Antibody Fv variants against a Microgenomates DUF4258 protein

The starting design was an antibody Fv modelled against a DUF4258 domain-containing protein from the Microgenomates group, with its heavy and light chains side by side on one face of the target. All structures and outcomes here, including any effect on binding, were computed rather than measured.

Target sequence: MNNKYGGLIWTDHVLSRMQERDIKQSDVLAAWRNPDSSRYNRSKRNWTYIRDFGKQKIGIIAKKNENNEWIMLSVWLKE

Starting design: VH: QVQLQESGPGLVKPSETLSLTCTVSGSSAINFFLHWVRQPPGKGLEGLGVIKGNGKARYNSALMSRVTISKDNSKSQVSLKMSSLTAADTAVYYCARFVPPFHIGVWGQGTTVTVSS VL: DIQMTQSPSSLSASLGDRVTISCSASQGEDVPLNWYQQKPDGTVKLLIYYDDELESGVPSRFSGSGSGTDYTLTISSLQPEDIATYYCQQSGNFLITFGGGTKLEIK

Numbering is sequential along each chain, and residues not marked heavy or light belong to the target. The heavy chain lay against the target's Asn34–Pro35 loop, where heavy Lys52 hydrogen-bonded to the Pro35 backbone and formed a salt bridge with Asp36. Heavy Pro101 and Phe102 rested on Trp47. Light Phe94 covered Pro35 through Ser38, and light Tyr50 lay on Trp47 and Trp70. Light Asp30, Asp51, Asp52 and Glu53 paired with the target's Arg39, Arg42 and Arg45.

Each variant was compared with the parent sequence, meaning the best design up to that point.

1. Heavy Phe102→Ile scored about level with the parent sequence and was not kept. The phenylalanine, in CDR-H3, had packed against the target's Trp47, whereas isoleucine made no lasting contact. That ring contact apparently contributed little.

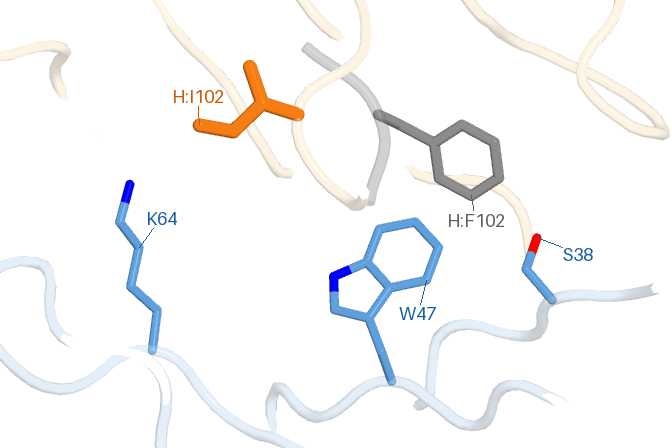
Heavy Phe102→Ile near target Ser38, Trp47 and Lys64, with the old side chain in gray, the new one in orange and target residues in blue. The close-ups each come from a single predicted structure, whose polar contacts are dashed; the text counts only contacts that most of the models share.

2. With heavy Asn54→Asp and light Ile96→Leu, the variant scored above the parent sequence and replaced it. In CDR-H2, the asparagine had only grazed Asn34; aspartate packed against it and added a backbone hydrogen bond, despite the like charge of Asp36 nearby. Neither residue at light 96 held a target contact. Elsewhere, heavy Lys56 paired with Asp36, heavy Pro101 reached Trp32, and light Tyr49 hydrogen-bonded to Lys64. The two substitutions could not be credited separately.

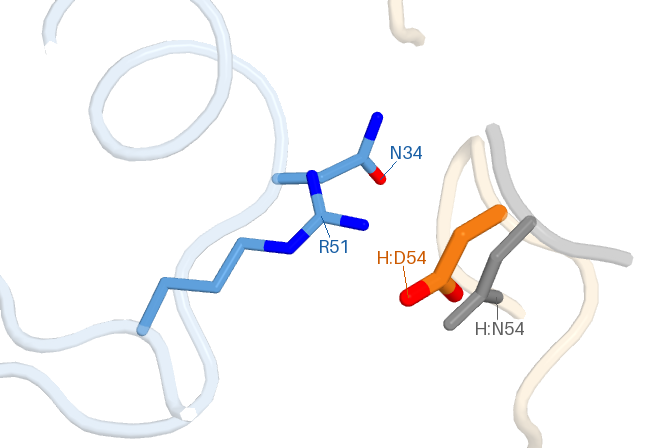
Heavy Asn54→Asp with target Asn34 and Arg51.

3. Heavy Asp54→Lys together with light Asp52→Gly scored far below the parent sequence. The complex could no longer be modelled with confidence. Lysine reversed the charge beside Asn34, while glycine removed the CDR-L2 carboxylate that had paired with Arg45. Either change could have been responsible.

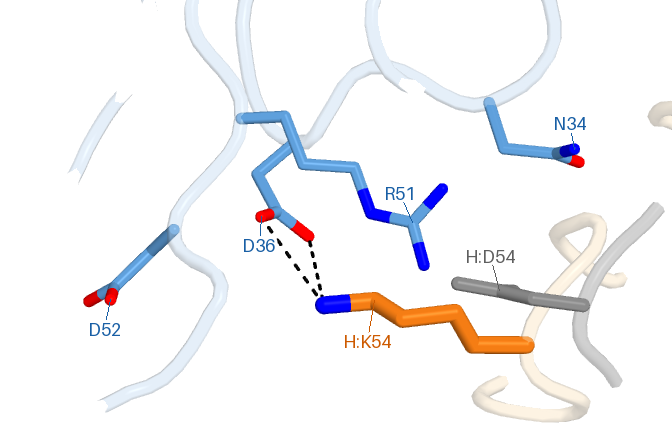
Heavy Asp54→Lys among target Asn34, Asp36, Arg51 and Asp52.

4. The score hardly moved with heavy Phe102→Leu, and the parent sequence stayed. Leucine kept the packing on Trp47, though the salt bridge from heavy Lys56 to Asp36 disappeared. As with isoleucine, the result suggested that this position did not need an aromatic ring.

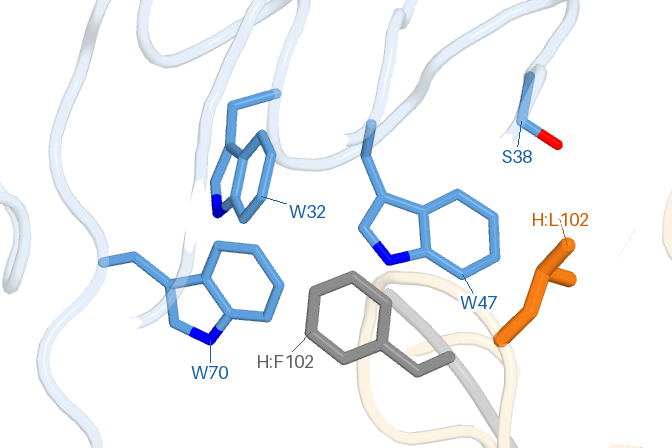
Heavy Phe102→Leu with target Trp32, Ser38, Trp47 and Trp70.

5. Light Phe94→Lys put the variant far below the parent sequence. The CDR-L3 phenylalanine had lain across Pro35, Asp36, Ser37 and Ser38, and with lysine no reliable placement emerged. A flexible, charged chain was probably a poor replacement for a flat ring, even with an acidic target residue close by.

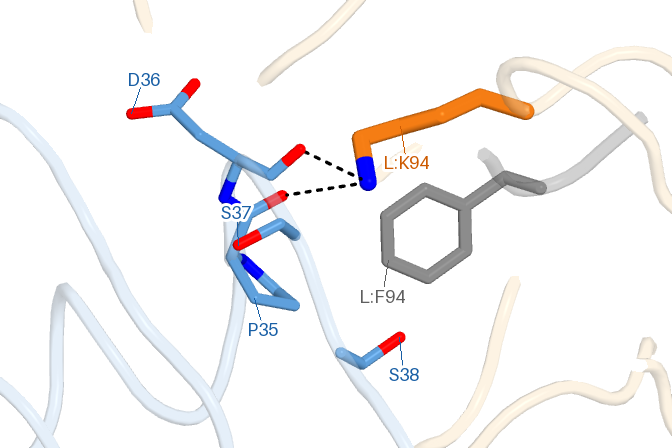
Light Phe94→Lys beside target Pro35 through Ser38.

6. Light Phe94→Leu also scored far below the parent sequence. Leucine touched only Asp36, and heavy Lys52 lost its hydrogen bond to the Pro35 backbone while heavy Lys56 lost its salt bridge to Asp36. Hydrophobicity alone seemed insufficient: the broad ring may have both covered this stretch and held it in place for the heavy chain.

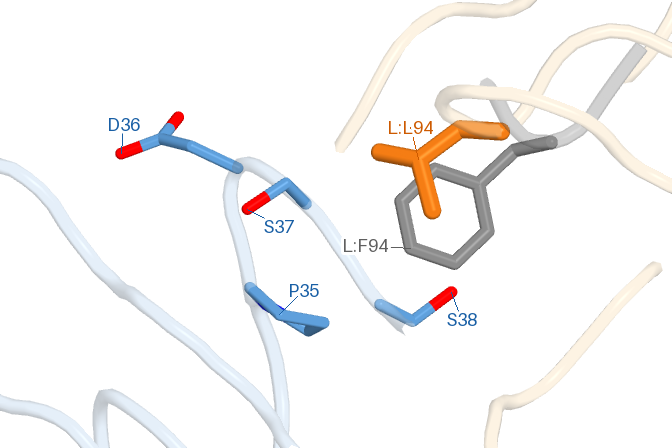
Light Phe94→Leu against target Pro35 through Ser38.

7. Heavy Gly53→Pro scored above the parent sequence and was carried forward. Glycine had made a backbone hydrogen bond to Asn34. Proline packed on that residue instead, and the neighbouring heavy Asp54 gained a side-chain hydrogen bond to it, although heavy Lys56 let go of Asp36. Proline restricts the backbone, so it may have steadied CDR-H2 in a shape that suited the target loop.

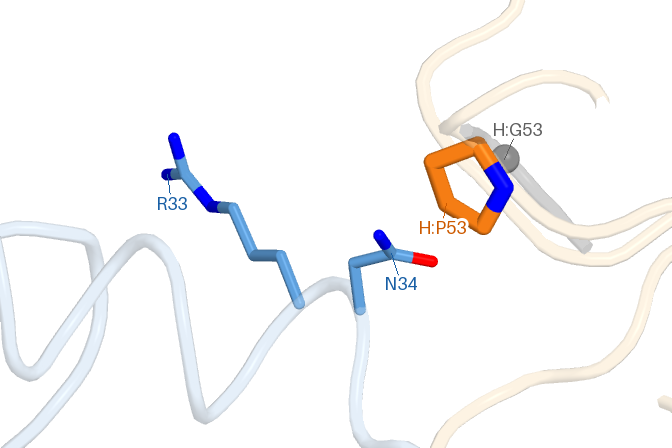
Heavy Gly53→Pro next to target Arg33 and Asn34.

8. The variant carrying light Tyr49→Gly fell below the parent sequence. This framework tyrosine, just before CDR-L2, had hydrogen-bonded to Lys64, and glycine made no persistent contact. The cost may have come from the missing bond, or from losing a ring that supported the adjacent loop.

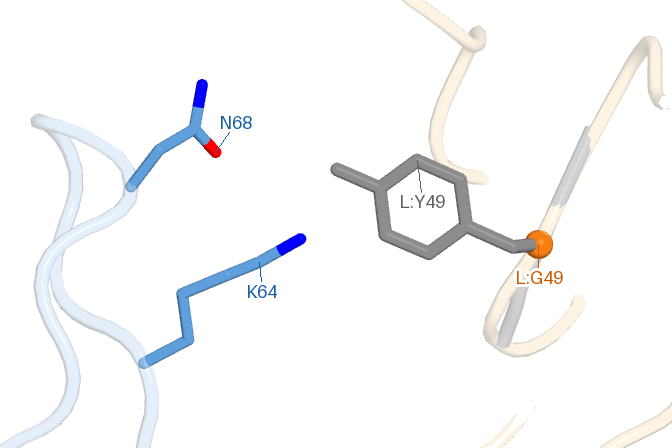
Light Tyr49→Gly with target Lys64 and Asn68.

9. Combining heavy Asp54→Leu with heavy Pro100→Lys gave a score far below the parent sequence. Leucine still packed on Asn34 but could not keep the aspartate's hydrogen bond. In CDR-H3, the proline had only brushed Trp32 and Tyr49, whereas lysine bonded to the Trp32 backbone and packed on Trp32, Arg33 and Pro35. These added contacts did not rescue the variant. The lost bond or a looser CDR-H3 might explain the drop.

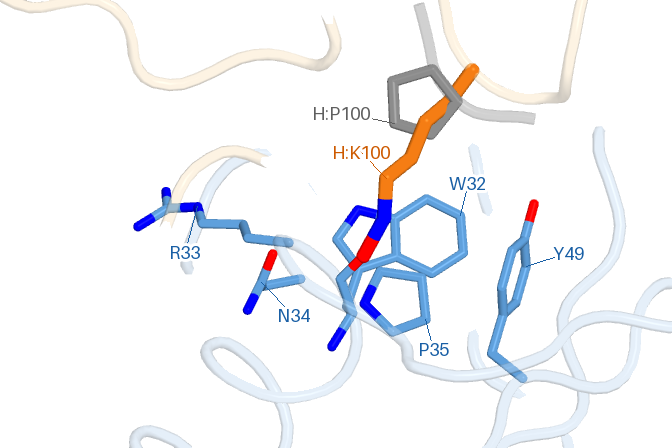
Heavy Pro100→Lys with target Trp32, Arg33, Asn34, Pro35 and Tyr49.

10. Light Phe94→Asn scored far below the parent sequence and left the binder's position uncertain. A small polar amide offered little of the surface that phenylalanine had spread over Pro35 through Ser38. Together with lysine and leucine, it pointed to a need for the ring's size and shape.

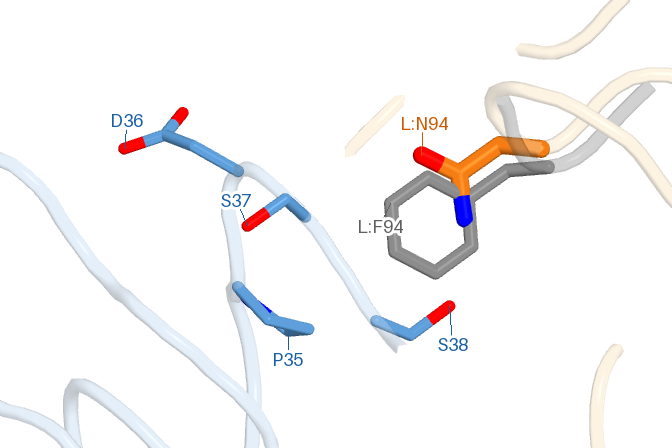
Light Phe94→Asn, laid onto the earlier design's pose, beside target Pro35 through Ser38.

11. Heavy Lys52→Arg scored below the parent sequence. Arginine kept the salt bridge with Asp36, but its hydrogen bond went to the backbone of Asn34 instead of Pro35, and it came near the positively charged Arg51. Heavy Asp54 switched to a backbone bond with Asn34. Light Pro32 and Tyr50 gained some packing, while light Gly28 and Val31 lost backbone bonds to Arg42. The bulkier group appeared to shift the interface despite conserving the charge.

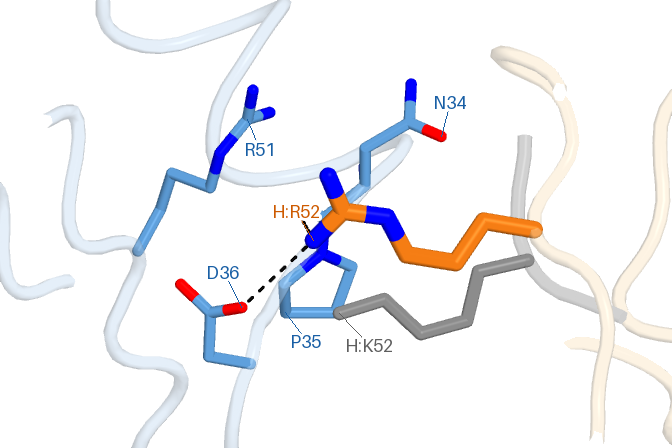
Heavy Lys52→Arg with target Asn34, Pro35, Asp36 and Arg51.

12. The pair heavy Lys52→Val and light Tyr50→Trp landed far below the parent sequence. No dependable model of the complex resulted. Valine could supply neither the lysine's bond to Pro35 nor its salt bridge to Asp36, and tryptophan put a larger ring where tyrosine had fitted against Trp47 and Trp70. Their separate effects remained unknown.

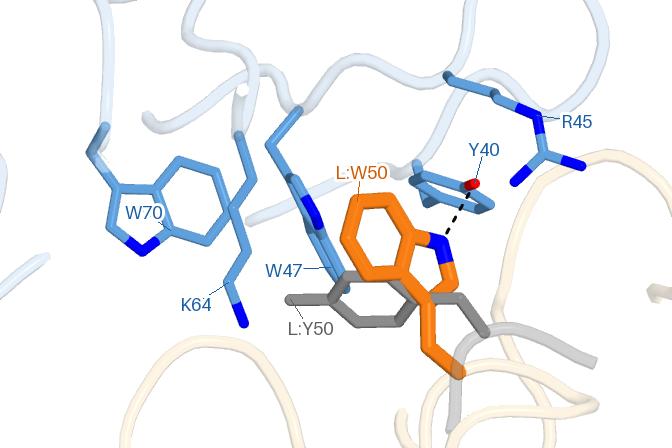
Light Tyr50→Trp among target Tyr40, Arg45, Trp47, Lys64 and Trp70.

13. Heavy His103→Pro scored above the parent sequence and took its place. Neither residue made steady contact with the target, so the effect was presumably indirect. Heavy Pro100 now packed on Pro35 and Tyr49, while heavy Phe102 left Trp47, consistent with proline reshaping or stiffening CDR-H3.

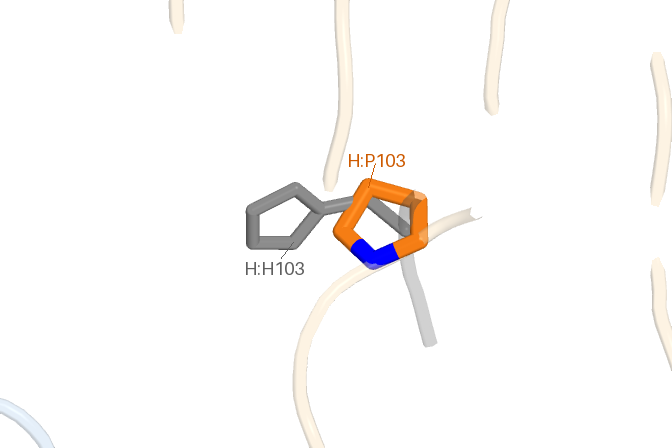
Heavy His103→Pro, with no target residue close enough to be drawn.

14. Light Tyr50→Phe with light Asp51→Pro scored far below the parent sequence. The tyrosine had hydrogen-bonded to Trp47 and packed on both Trp47 and Trp70; phenylalanine kept only the packing on Trp47. Proline touched Arg42 but could not form a salt bridge, a role that light Asp52 took up. Light Gly28 and Val31 lost their backbone bonds to Arg42, and heavy Pro100 left Pro35. The missing hydroxyl, the missing charge or a distorted CDR-L2 could each have contributed.

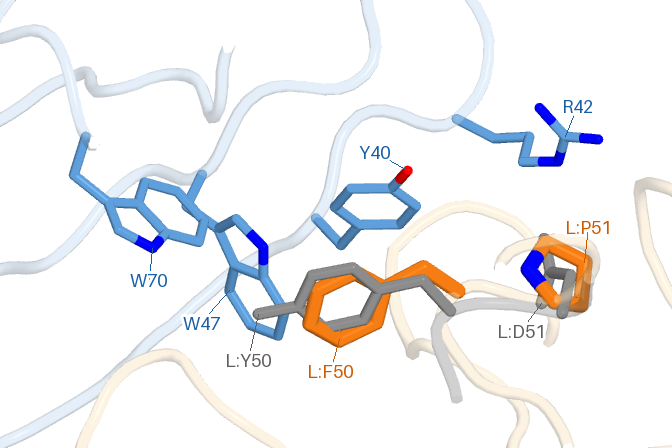
Light Tyr50→Phe and Asp51→Pro with target Tyr40, Arg42, Trp47 and Trp70.

15. A variant with heavy Pro53→Thr and light Phe94→Tyr came in far below the parent sequence. Threonine packed on Asn34 and added a hydrogen bond, and heavy Phe33 also gained contact there. Tyrosine, however, touched only Pro35 of the stretch that phenylalanine had covered. The bonds from heavy Lys52 to Pro35 and from light Gly28 to Arg42 were lost. The extra hydroxyl may have displaced the ring, but removing the proline could also have mattered.

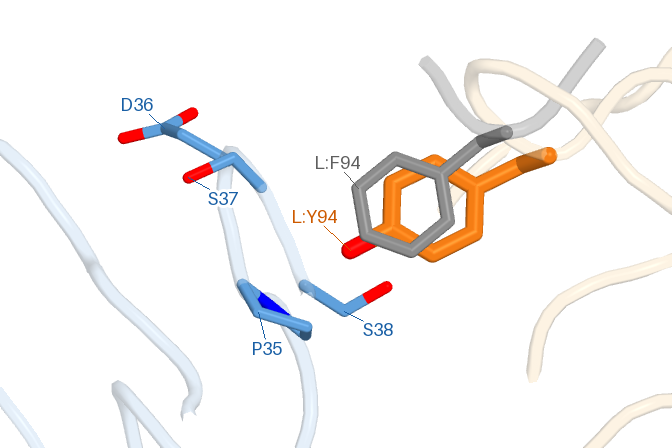
Light Phe94→Tyr beside target Pro35 through Ser38.

16. Heavy Asp54→Tyr scored far below the parent sequence. Tyrosine packed on Arg51, giving up the aspartate's hydrogen bond and packing with Asn34, and heavy Arg58 lost its bond to the Asp36 backbone. Removing the like charge near Asp36 was evidently not enough to compensate, which suggested that a short hydrogen-bonding side chain fitted better.

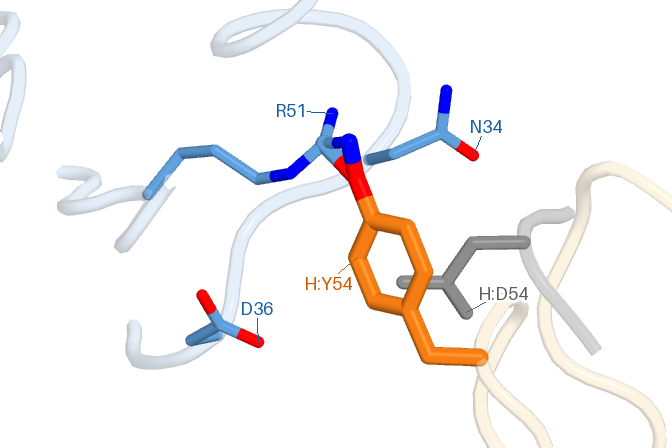
Heavy Asp54→Tyr with target Asn34, Asp36 and Arg51.

17. With heavy Phe102→Glu and light Glu29→Leu, the variant scored above the parent sequence and was adopted. In the parent, the phenylalanine had packed on Trp70. Glutamate kept that packing, hydrogen-bonded to Trp70 and formed a salt bridge with Lys64. In CDR-L1, light Glu29 had only skimmed Tyr40 and Arg42, while leucine made a backbone bond to Arg42. Light Gly28 lost its own bond to Arg42, and heavy Pro100 left Pro35 and Tyr49. The new charge pair was a plausible source of the gain, though neither substitution was tested alone.

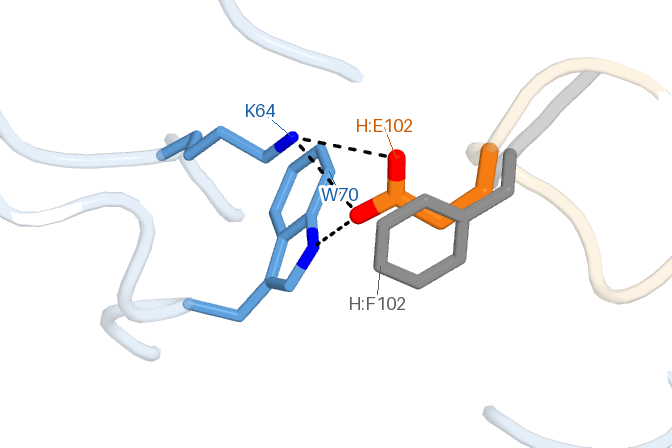
Heavy Phe102→Glu with target Lys64 and Trp70.

18. Heavy Asp54→Tyr, this time with light Asp52→Glu, scored below the parent sequence. Tyrosine packed on Asn34 without hydrogen-bonding to it, and glutamate preserved the salt bridge to Arg45. The earlier result with tyrosine alone made it the likelier cause. Because the parent had changed, the smaller drop could not be credited to glutamate.

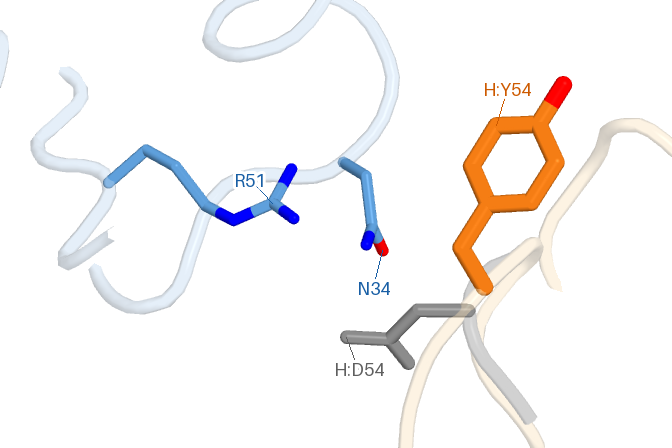
Heavy Asp54→Tyr near target Asn34 and Arg51.

The best design overall was variant 17, which scored far above the starting design and had a confidently predicted interface. It carried heavy Gly53→Pro, Asn54→Asp, Phe102→Glu and His103→Pro, with light Glu29→Leu and Ile96→Leu.

Final design: VH: QVQLQESGPGLVKPSETLSLTCTVSGSSAINFFLHWVRQPPGKGLEGLGVIKPDGKARYNSALMSRVTISKDNSKSQVSLKMSSLTAADTAVYYCARFVPPEPIGVWGQGTTVTVSS VL: DIQMTQSPSSLSASLGDRVTISCSASQGLDVPLNWYQQKPDGTVKLLIYYDDELESGVPSRFSGSGSGTDYTLTISSLQPEDIATYYCQQSGNFLLTFGGGTKLEIK

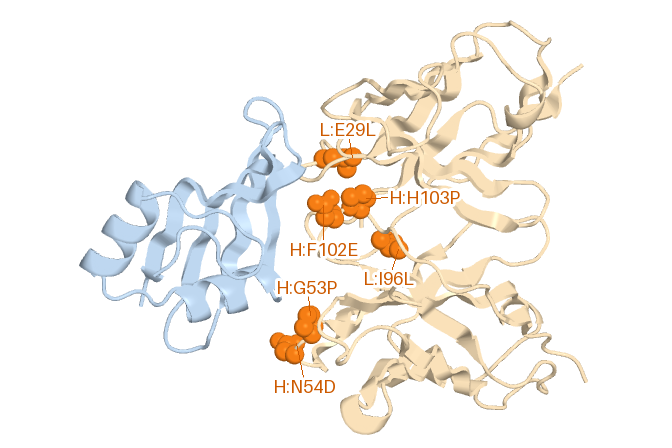
The final complex, with the target in pale blue, the binder in pale orange and side chains that differ from the start as orange spheres.

Along the target's Asn34–Ser38 stretch, the predictions favored a close fit: phenylalanine at light 94, lysine at heavy 52 to reach Pro35 and Asp36, and proline at heavy 53 followed by aspartate at heavy 54 against Asn34. Around Trp47 and Trp70, the favored design packed heavy Pro101 and light Tyr50, with glutamate at heavy 102 reaching Lys64. Proline at heavy 103 helped without touching the target. Acidic side chains at light 30, 51, 52 and 53 met the target's arginines, and the CDR-L1 backbone bonded to Arg42, although none of these acidic residues was tested alone.

The predictions argued against replacing light Phe94, even with another hydrophobic residue, and against arginine at heavy 52, tyrosine at heavy 54 or glycine at light 49. Every variant that changed light Tyr50 or removed an acid from CDR-L2 also scored far lower, though each carried a second substitution. Overall, the models favored keeping these close-fitting contacts and adding proline at heavy 53 and 103, while extra contacts or a conserved charge did not by themselves ensure better predicted binding.